The starting design is a 91-residue minibinder against a bacterial TfoX/Sxy family protein.

Target sequence: MPYNEALAEKVRRALAGTEGLTEKKMFGGVAFLVDGAMCVGVDKDDLIVRCAKEETDALLAQEGVREFDLYGGRPMKGWLLLGPEATGTAAGFTAWIDFARGQALRPQKSAGRRPKTP

Starting binder sequence: GKLYVYEIPIEDLEFPEIMAAFFLEKHGLVKVDVDDDNIYVIADKSLEDIRNYVQKKLGSIESEYSAEEMEEIIEDLLEFIDYLEEVGKNQ

Structure prediction before any mutation:
Amino acid sequence: MPYNEALAEKVRRALAGTEGLTEKKMFGGVAFLVDGAMCVGVDKDDLIVRCAKEETDALLAQEGVREFDLYGGRPMKGWLLLGPEATGTAAGFTAWIDFARGQALRPQKSAGRRPKTP
Amino acid sequence: GKLYVYEIPIEDLEFPEIMAAFFLEKHGLVKVDVDDDNIYVIADKSLEDIRNYVQKKLGSIESEYSAEEMEEIIEDLLEFIDYLEEVGKNQ
Repeated sequence: MPYNEALAEKVRRALAGTEGLTEKKMFGGVAFLVDGAMCVGVDKDDLIVRCAKEETDALLAQEGVREFDLYGGRPMKGWLLLGPEATGTAAGFTAWIDFARGQALRPQKSAGRRPKTP
Repeated sequence: GKLYVYEIPIEDLEFPEIMAAFFLEKHGLVKVDVDDDNIYVIADKSLEDIRNYVQKKLGSIESEYSAEEMEEIIEDLLEFIDYLEEVGKNQ
């Protein structure tokens, strides 16, 4: 599952300077992590981003936003694929990167998504 | 014949864990099913048997990955299998 290297570089530049940013290549794609939390993934020509499970359906209504699924054709709530119609404009790309950065600052890997102490 | 089912809330999954499940299914080691709240990793063999396959045979399979990439993939898969083992203890 090779990823578009130019798209990944575009993401890297947009996230440059983000505190705690790291990259991990995996399974033919690349993930950009903020303090270990998933921020943006790049797979082929798509971006992969997280969202609140409850926001999934509303976000899917936006142009270029598609369901993220594993084999079998069942979508996974809380995850989105962003195709070229969502990310091909500077405004769209910037908006989705900002969205993804905001999602990465939320706690994860806890049942019920328990927040960190302020 | 026994099926081992590992039920994992979708919100508990990191991207590497999602991709690891996909990779194991692609290689016929598990089946993956999904509903609105959970992913289900379903195996007809023990995690020890899956771990042995990953460690001993997966790296010899023709793939689009370099040897270094495959080593990283194997480590990520082994970590995911450890995670499934913890999930199974809590079921």

All structures and outcomes here are computed, and none has been checked by experiment.

The binder's first helix lies across a hydrophobic surface, placing Phe15 among target Met26, Ala31, Met38, Ile48, Phe68 and Trp79, with binder Ile18 alongside. Binder Met19, Phe23, Tyr65, Ile73 and Leu77 gather around the target's Phe27 loop. At the edges, binder Asp33, Asp37 and Asp76 form salt bridges with target Arg74, Lys53 and Lys24, respectively. Each candidate is built on the baseline, the best design so far, and compared with it.

## Candidate 1

E11L+V34P+I73L is level with the starting design in the prediction. Binder Leu11 rests on target Ser110, where the loop's glutamate only grazed Lys109. On the second strand, Pro34 keeps valine's contact with target Met76 and adds Arg74, while Leu73 covers target Phe27 as isoleucine did. The extra packing brings no net benefit, and the mutations are dropped.

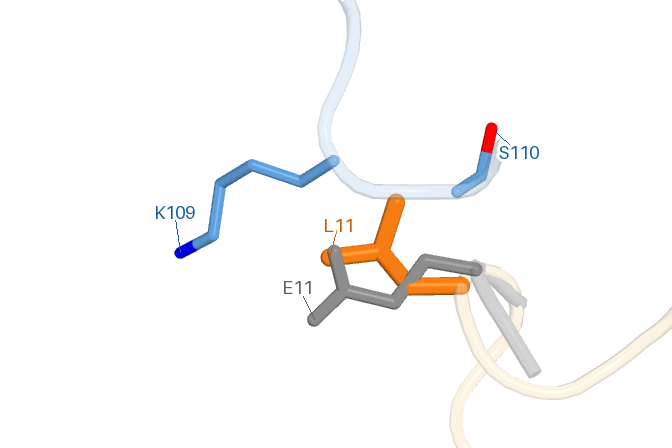
E11L near target Lys109 and Ser110, with the old binder laid onto the new pose; the old side chain is gray, the new one orange and target residues blue. Throughout, dashed lines are the polar contacts of just the one model drawn; the text follows the consensus of the predictions, so the two can differ.

## Candidate 2

F15I leaves predicted binding essentially unchanged. The smaller isoleucine loses target Ala31 but still reaches the rest of the pocket, while binder Met19 picks up target Met26 and binder Phe22 picks up target Arg74. The pocket apparently does not require an aromatic ring. The baseline keeps Phe15.

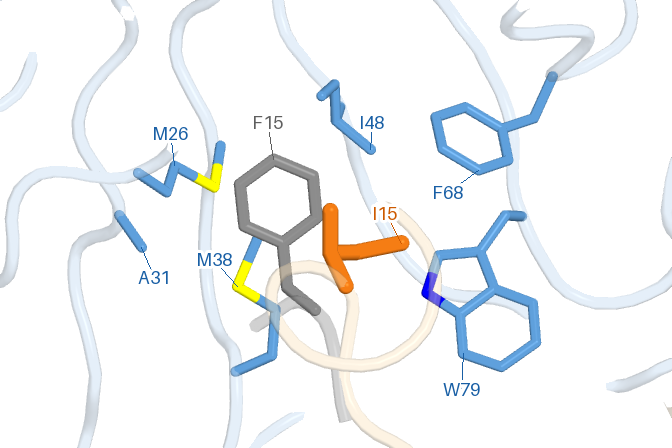
F15I among target Met26, Ala31, Met38, Ile48, Phe68 and Trp79.

## Candidate 3

E25K+V32A+E72R makes no appreciable difference to the prediction. In the first helix, Lys25 lies against target Tyr71 and hydrogen-bonds to its backbone, where glutamate had no stable partner. Binder position 32 stays out of contact, and position 72 only brushes target Lys25 with either charge. None is kept.

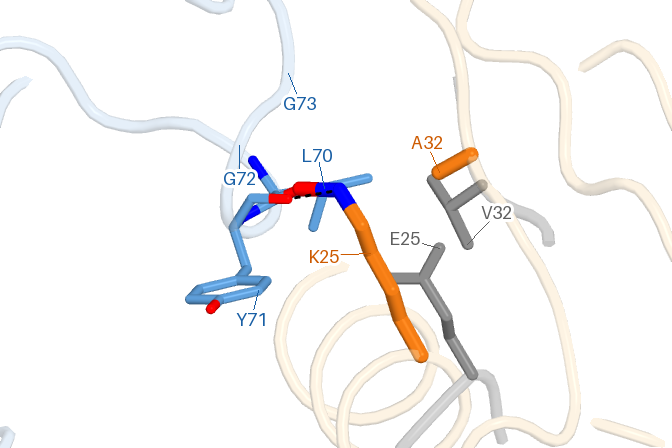
E25K and V32A with target Leu70, Tyr71, Gly72 and Gly73.

## Candidate 4

With I73M, the modelled complex is about as stable as before. Methionine in the third helix meets target Phe27 just as isoleucine does, and binder Asp36 gains contact with target Lys77. The exposed ring seems to accept various aliphatic partners here. Ile73 stays.

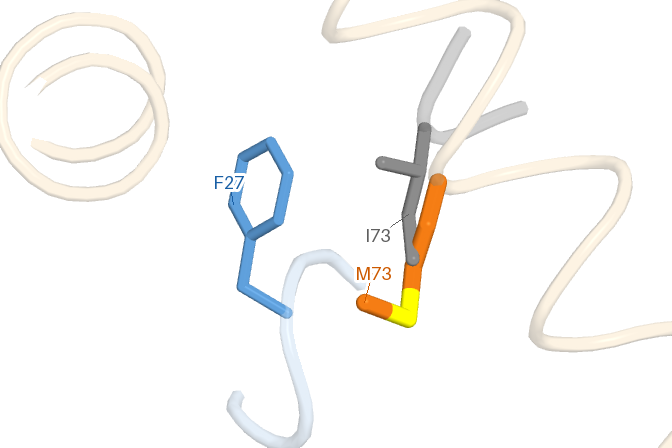
I73M beside target Phe27.

## Candidate 5

A20S+V32I+L77V comes out ahead in the prediction. Binder Ile32 forms a backbone hydrogen bond with target Arg74, where valine had no lasting contact, and binder Phe22 packs against the same arginine. Ser20 only skims target Phe27, as alanine did, and the shorter Val77 loosens leucine's hold on that ring.

A better-seated second strand may explain the gain, but no mutation can be credited individually. All three enter the baseline.

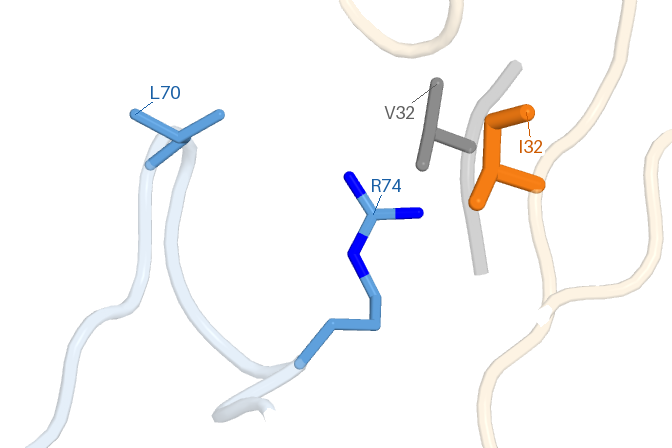
V32I with target Leu70 and Arg74.

## Candidate 6

L13F is predicted to impair binding. Like leucine, this loop phenylalanine hardly engages the target, yet the pose shifts. Binder Phe15 trades target Phe68 for Ala31, and binder Asp12 and Glu17 lose their bonds to target Arg113. The bulkier ring probably disturbs how the adjoining helix sits, and Leu13 is retained.

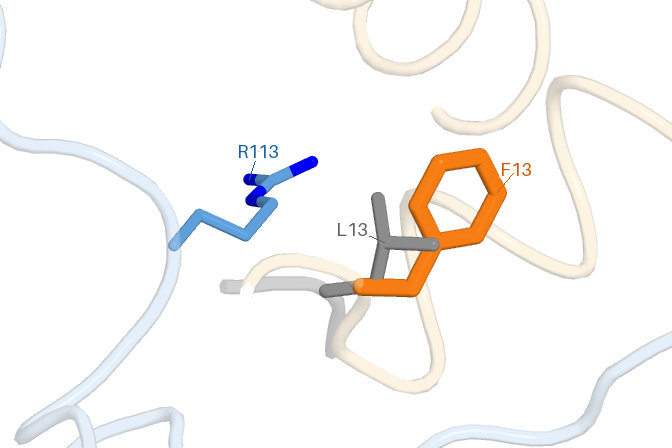
L13F with target Arg113.

## Candidate 7

F15L is predicted to stabilize the complex. Leucine touches the same target residues as the baseline's phenylalanine: Met26, Met38, Ile48, Phe68 and Trp79. Nearby, binder Glu14 gains packing on target Ala37 and a salt bridge to Arg114, and binder Asp12 moves its backbone hydrogen bond from target Arg113 to Arg114.

Since isoleucine gave no gain in the earlier background, leucine's particular shape may matter more than its smaller size. Leu15 is carried forward.

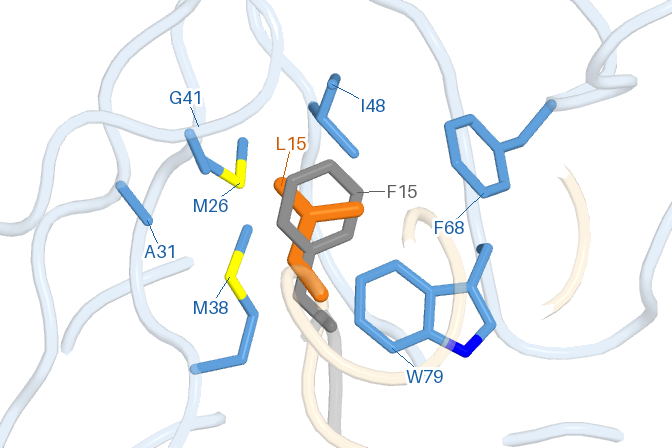
F15L among target Met26, Ala31, Met38, Gly41, Ile48, Phe68 and Trp79.

## Candidate 8

Y83R neither helps nor hurts in the prediction. Tyrosine in the third helix lightly touches target Arg113, whereas arginine finds no steady partner. Binder Asp12 and Glu14 lose their bonds to target Ser110 and Arg114, while binder Glu11 gains a backbone hydrogen bond with target Arg50. Contacts with the target's C-terminal tail look exchangeable. Tyr83 stays.

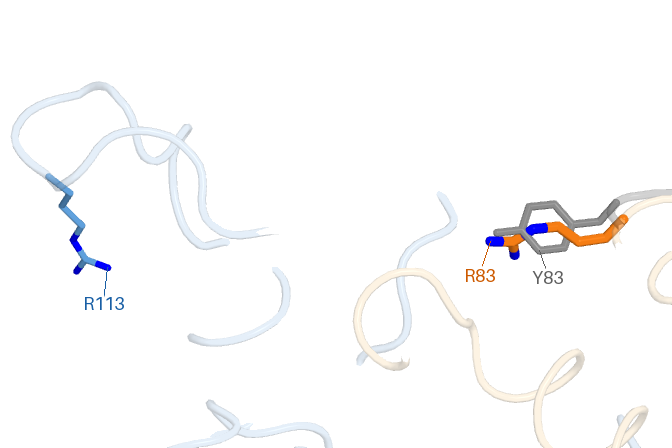
Y83R with target Arg113.

## Candidate 9

Y83F also ties with the baseline in the prediction. Without the hydroxyl, the ring packs more fully on target Arg113, and binder Glu14 exchanges its salt bridge to target Arg114 for one to Lys109. This rearrangement along the tail yields no advantage and is not adopted.

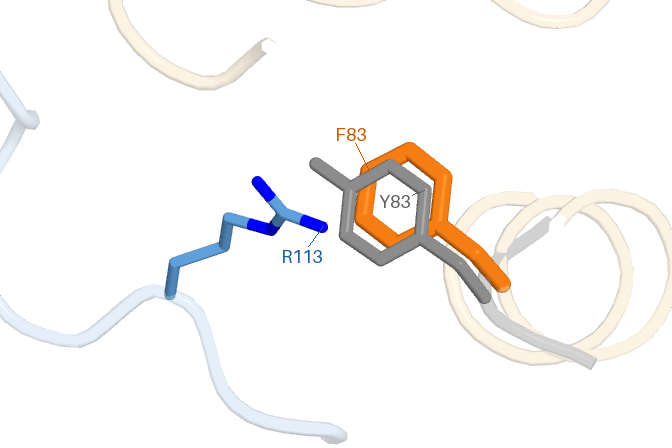
Y83F beside target Arg113.

## Candidate 10

I73M, now on the updated baseline, again leaves predicted stability where it was. The longer side chain reaches target Met26 as well as Phe27, and binder Pro16 gains target Ala31 and Leu33. Losses at target Arg114 and Leu70 may offset these additions. Isoleucine remains.

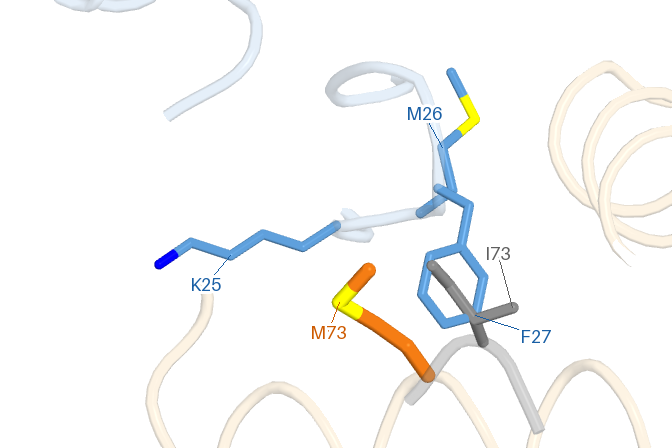
I73M with target Lys25, Met26 and Phe27.

## Candidate 11

E14A has little effect on predicted binding. The loop glutamate forms salt bridges with target Arg50 and Arg114 and a hydrogen bond to the backbone of Met38, while alanine makes only glancing contacts. Those polar bonds may barely repay the cost of taking a charge out of water. The baseline keeps Glu14.

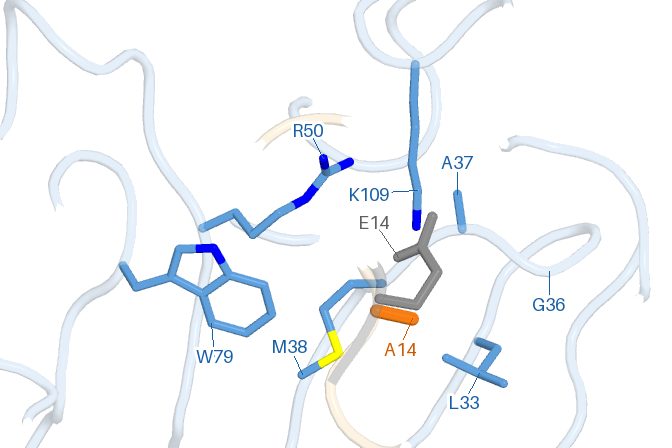
E14A with target Leu33, Gly36, Ala37, Met38, Arg50, Trp79 and Lys109.

## Candidate 12

V34T falls behind in the prediction. Valine packs against target Arg74, but the similarly shaped threonine only grazes Arg74, Pro75 and Met76. Its hydroxyl finds no hydrogen bond on the target, so the strand plausibly gives up packing for nothing in return. Bonds to the target's tail also disappear, though candidate 8 tolerates that. Val34 stays.

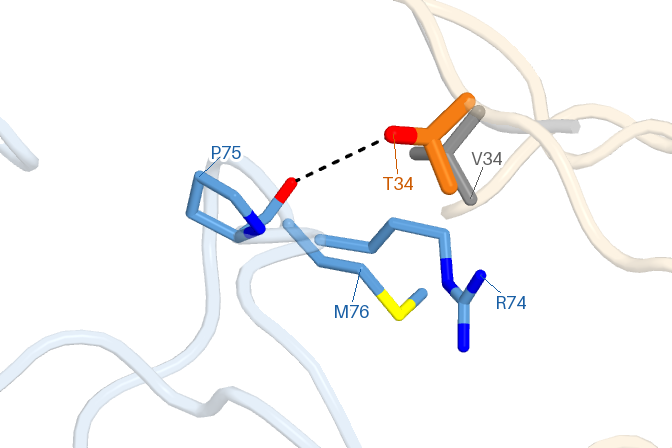
V34T with target Arg74, Pro75 and Met76.

## Candidate 13

For D12E, the prediction shows no real change. Aspartate hydrogen-bonds to target Ser110 and, through a backbone bond, to Arg114; the longer glutamate merely brushes Lys109 and Ala111. These loop-to-tail bonds again appear dispensable. The mutation is not kept.

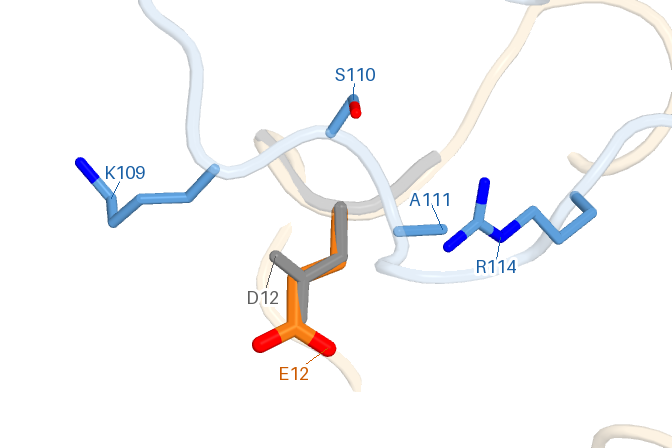
D12E with target Lys109, Ser110, Ala111 and Arg114.

## Candidate 14

L13R+E17G+Y83E is predicted to destabilize the complex severely. Binder Arg13 lacks the backbone hydrogen bond that Leu13 makes with target Arg50, and neither Gly17 nor Glu83 holds a target contact. Binder Glu14 loses both its salt bridges.

Those losses alone seem insufficient, given E14A. Arginine may be unwelcome near the target's positive charges, and glycine may weaken the first helix, but the effects cannot be separated. The set is discarded.

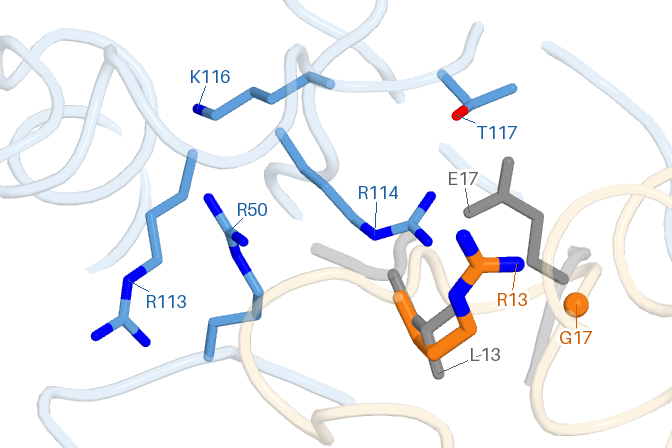
L13R and E17G with target Arg50, Arg113, Arg114, Lys116 and Thr117.

## Candidate 15

P16W+V34Q+Y83E comes out even in the prediction. Binder Trp16 lies on target Lys24 and Met26, as proline does. Gln34 replaces valine's packing with a hydrogen bond to the backbone of target Pro75, and Glu83 forms a salt bridge with target Arg113, which tyrosine only grazed. Binder Phe22 shifts from target Leu70 and Arg74 to Gly73 and Met76. Unlike Thr34, these polar residues find partners, but the baseline stands.

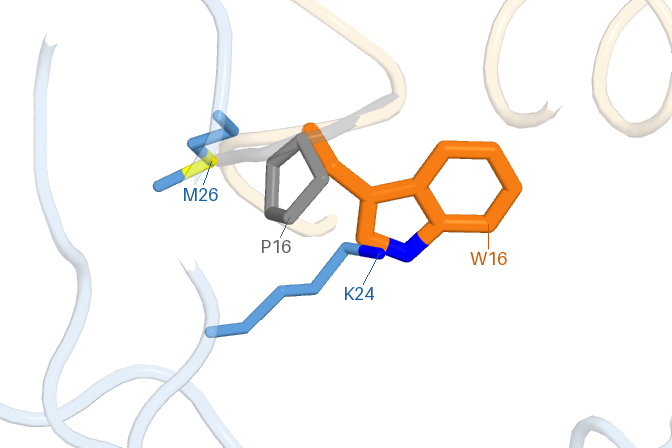
P16W beside target Lys24 and Met26.

## Candidate 16

D12K+L15I+F23V lands far behind in the prediction. Binder Lys12 loses aspartate's hydrogen bonds and brings a positive charge to the target's basic tail. Ile15 no longer reaches target Ile48, and Val23 still meets target Phe27, though with a much smaller side chain. Poorer packing at both hydrophobic sites could combine with an unfavorable charge, but no single cause is established. None is carried forward.

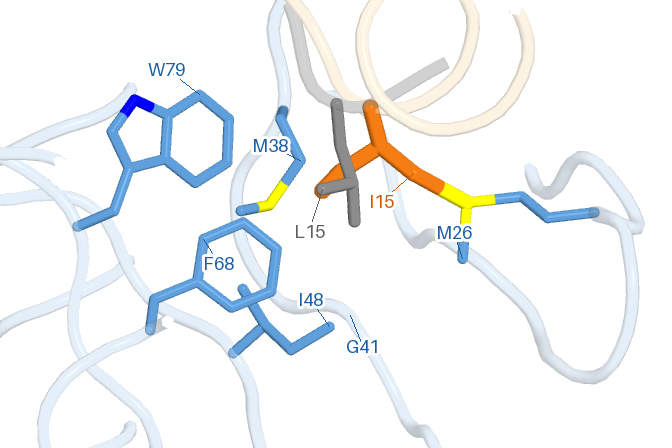
L15I among target Met26, Met38, Gly41, Ile48, Phe68 and Trp79.

## Candidate 17

P16S is predicted to improve binding. Serine keeps proline's contact with target Met26 but releases Lys24. Binder Met19 gains target Met26, and binder Phe22 and Val34 gain target Met76, while Asp12 in the binder loop loses its bonds to the tail. A small, less constrained residue at the start of the helix may let these hydrophobic neighbors settle more closely. Ser16 joins the baseline.

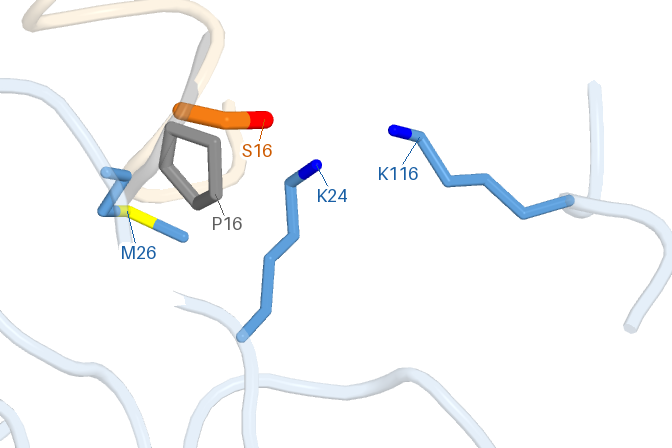
P16S with target Lys24, Met26 and Lys116.

## Candidate 18

With E14K+E25F+D37S, predicted binding is sharply impaired. Binder Lys14 gives up glutamate's bonds to target Met38 and Arg50 and sits close to the like charge of Arg114. Phe25 trades a salt bridge with target Arg74 for packing on Tyr71, and Ser37 reduces the salt bridge with target Lys53 to a hydrogen bond.

Alanine was tolerated at position 14, so repulsion is a plausible contributor, as is removing three acids together from a basic interface. The mutations are dropped.

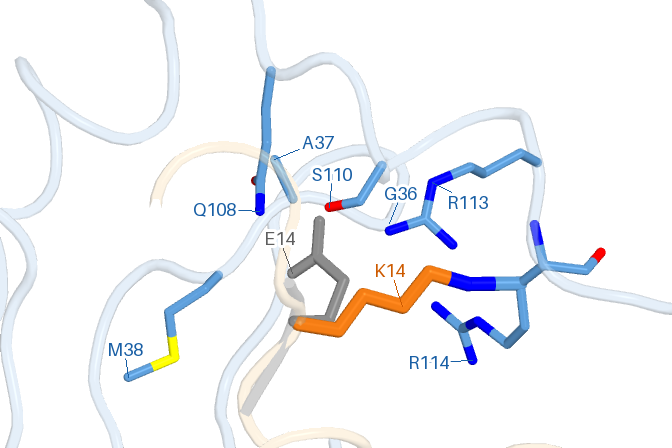
E14K with target Gly36, Ala37, Met38, Gln108, Ser110, Arg113 and Arg114.

## Candidate 19

L15M is predicted to destabilize the complex strongly. Methionine retains target Met26, Met38, Ile48 and Trp79 but misses Phe68, and binder Phe22 loses target Met76. The flexible, unbranched chain probably fills the pocket less well than leucine, although the contact changes are modest for so large a setback. Leu15 stays.

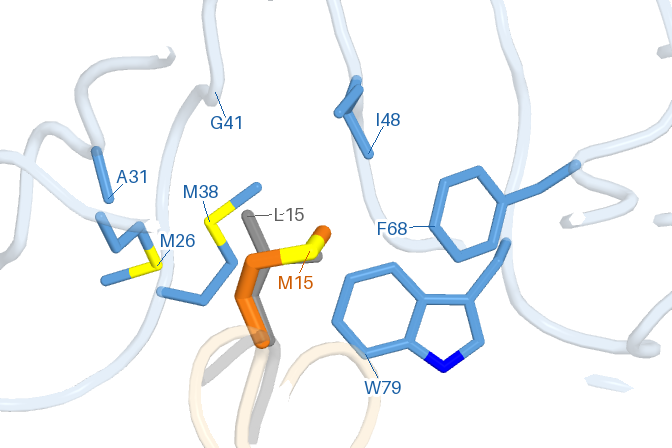
L15M among target Met26, Ala31, Met38, Gly41, Ile48, Phe68 and Trp79.

## The resulting design

The best design is candidate 17, carrying F15L+P16S+A20S+V32I+L77V. It comes out far ahead of the start in the prediction, with a confidently modelled interface.

Final binder sequence: GKLYVYEIPIEDLELSEIMSAFFLEKHGLVKIDVDDDNIYVIADKSLEDIRNYVQKKLGSIESEYSAEEMEEIIEDVLEFIDYLEEVGKNQ

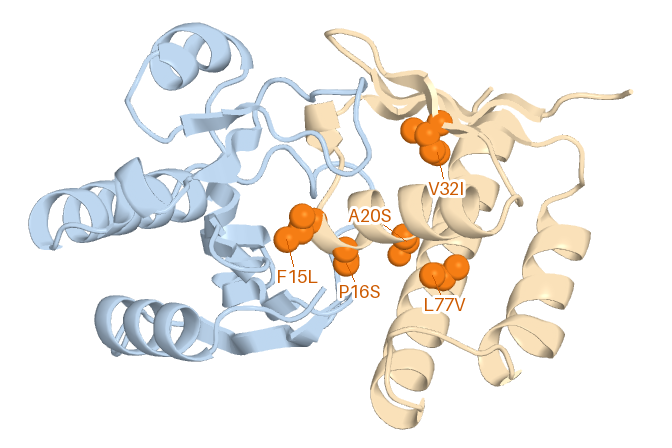
The whole final complex, with the target pale blue, the binder pale orange and side chains that differ from the start as orange spheres.

## What the target wants

The predictions favor a shape-matched hydrophobic anchor at binder position 15, in the pocket formed by target Met26, Met38, Ile48, Phe68 and Trp79. Leucine does best, with Ile18 alongside and serine preferred to proline at position 16. Around target Phe27, the favored design places nonpolar side chains at binder positions 19, 23, 65, 73 and 77, with latitude at 73. Binder Phe22 and Val34 cover target Arg74 and Met76, supported by Ile32's backbone hydrogen bond.

The rim is basic, and the favored design meets it with acids: binder Asp12, Glu14, Glu17, Glu25, Asp37 and Asp76 pair with target Arg113, Arg50, Arg114, Arg74, Lys53 and Lys24, respectively. Individual polar bonds from positions 12 and 14 appear expendable, and position 83 is permissive.

The predictions argue against methionine at binder position 15, phenylalanine at 13 and threonine at 34. Positive charges at positions 12 to 14 also look best avoided, although each was tried only alongside other mutations.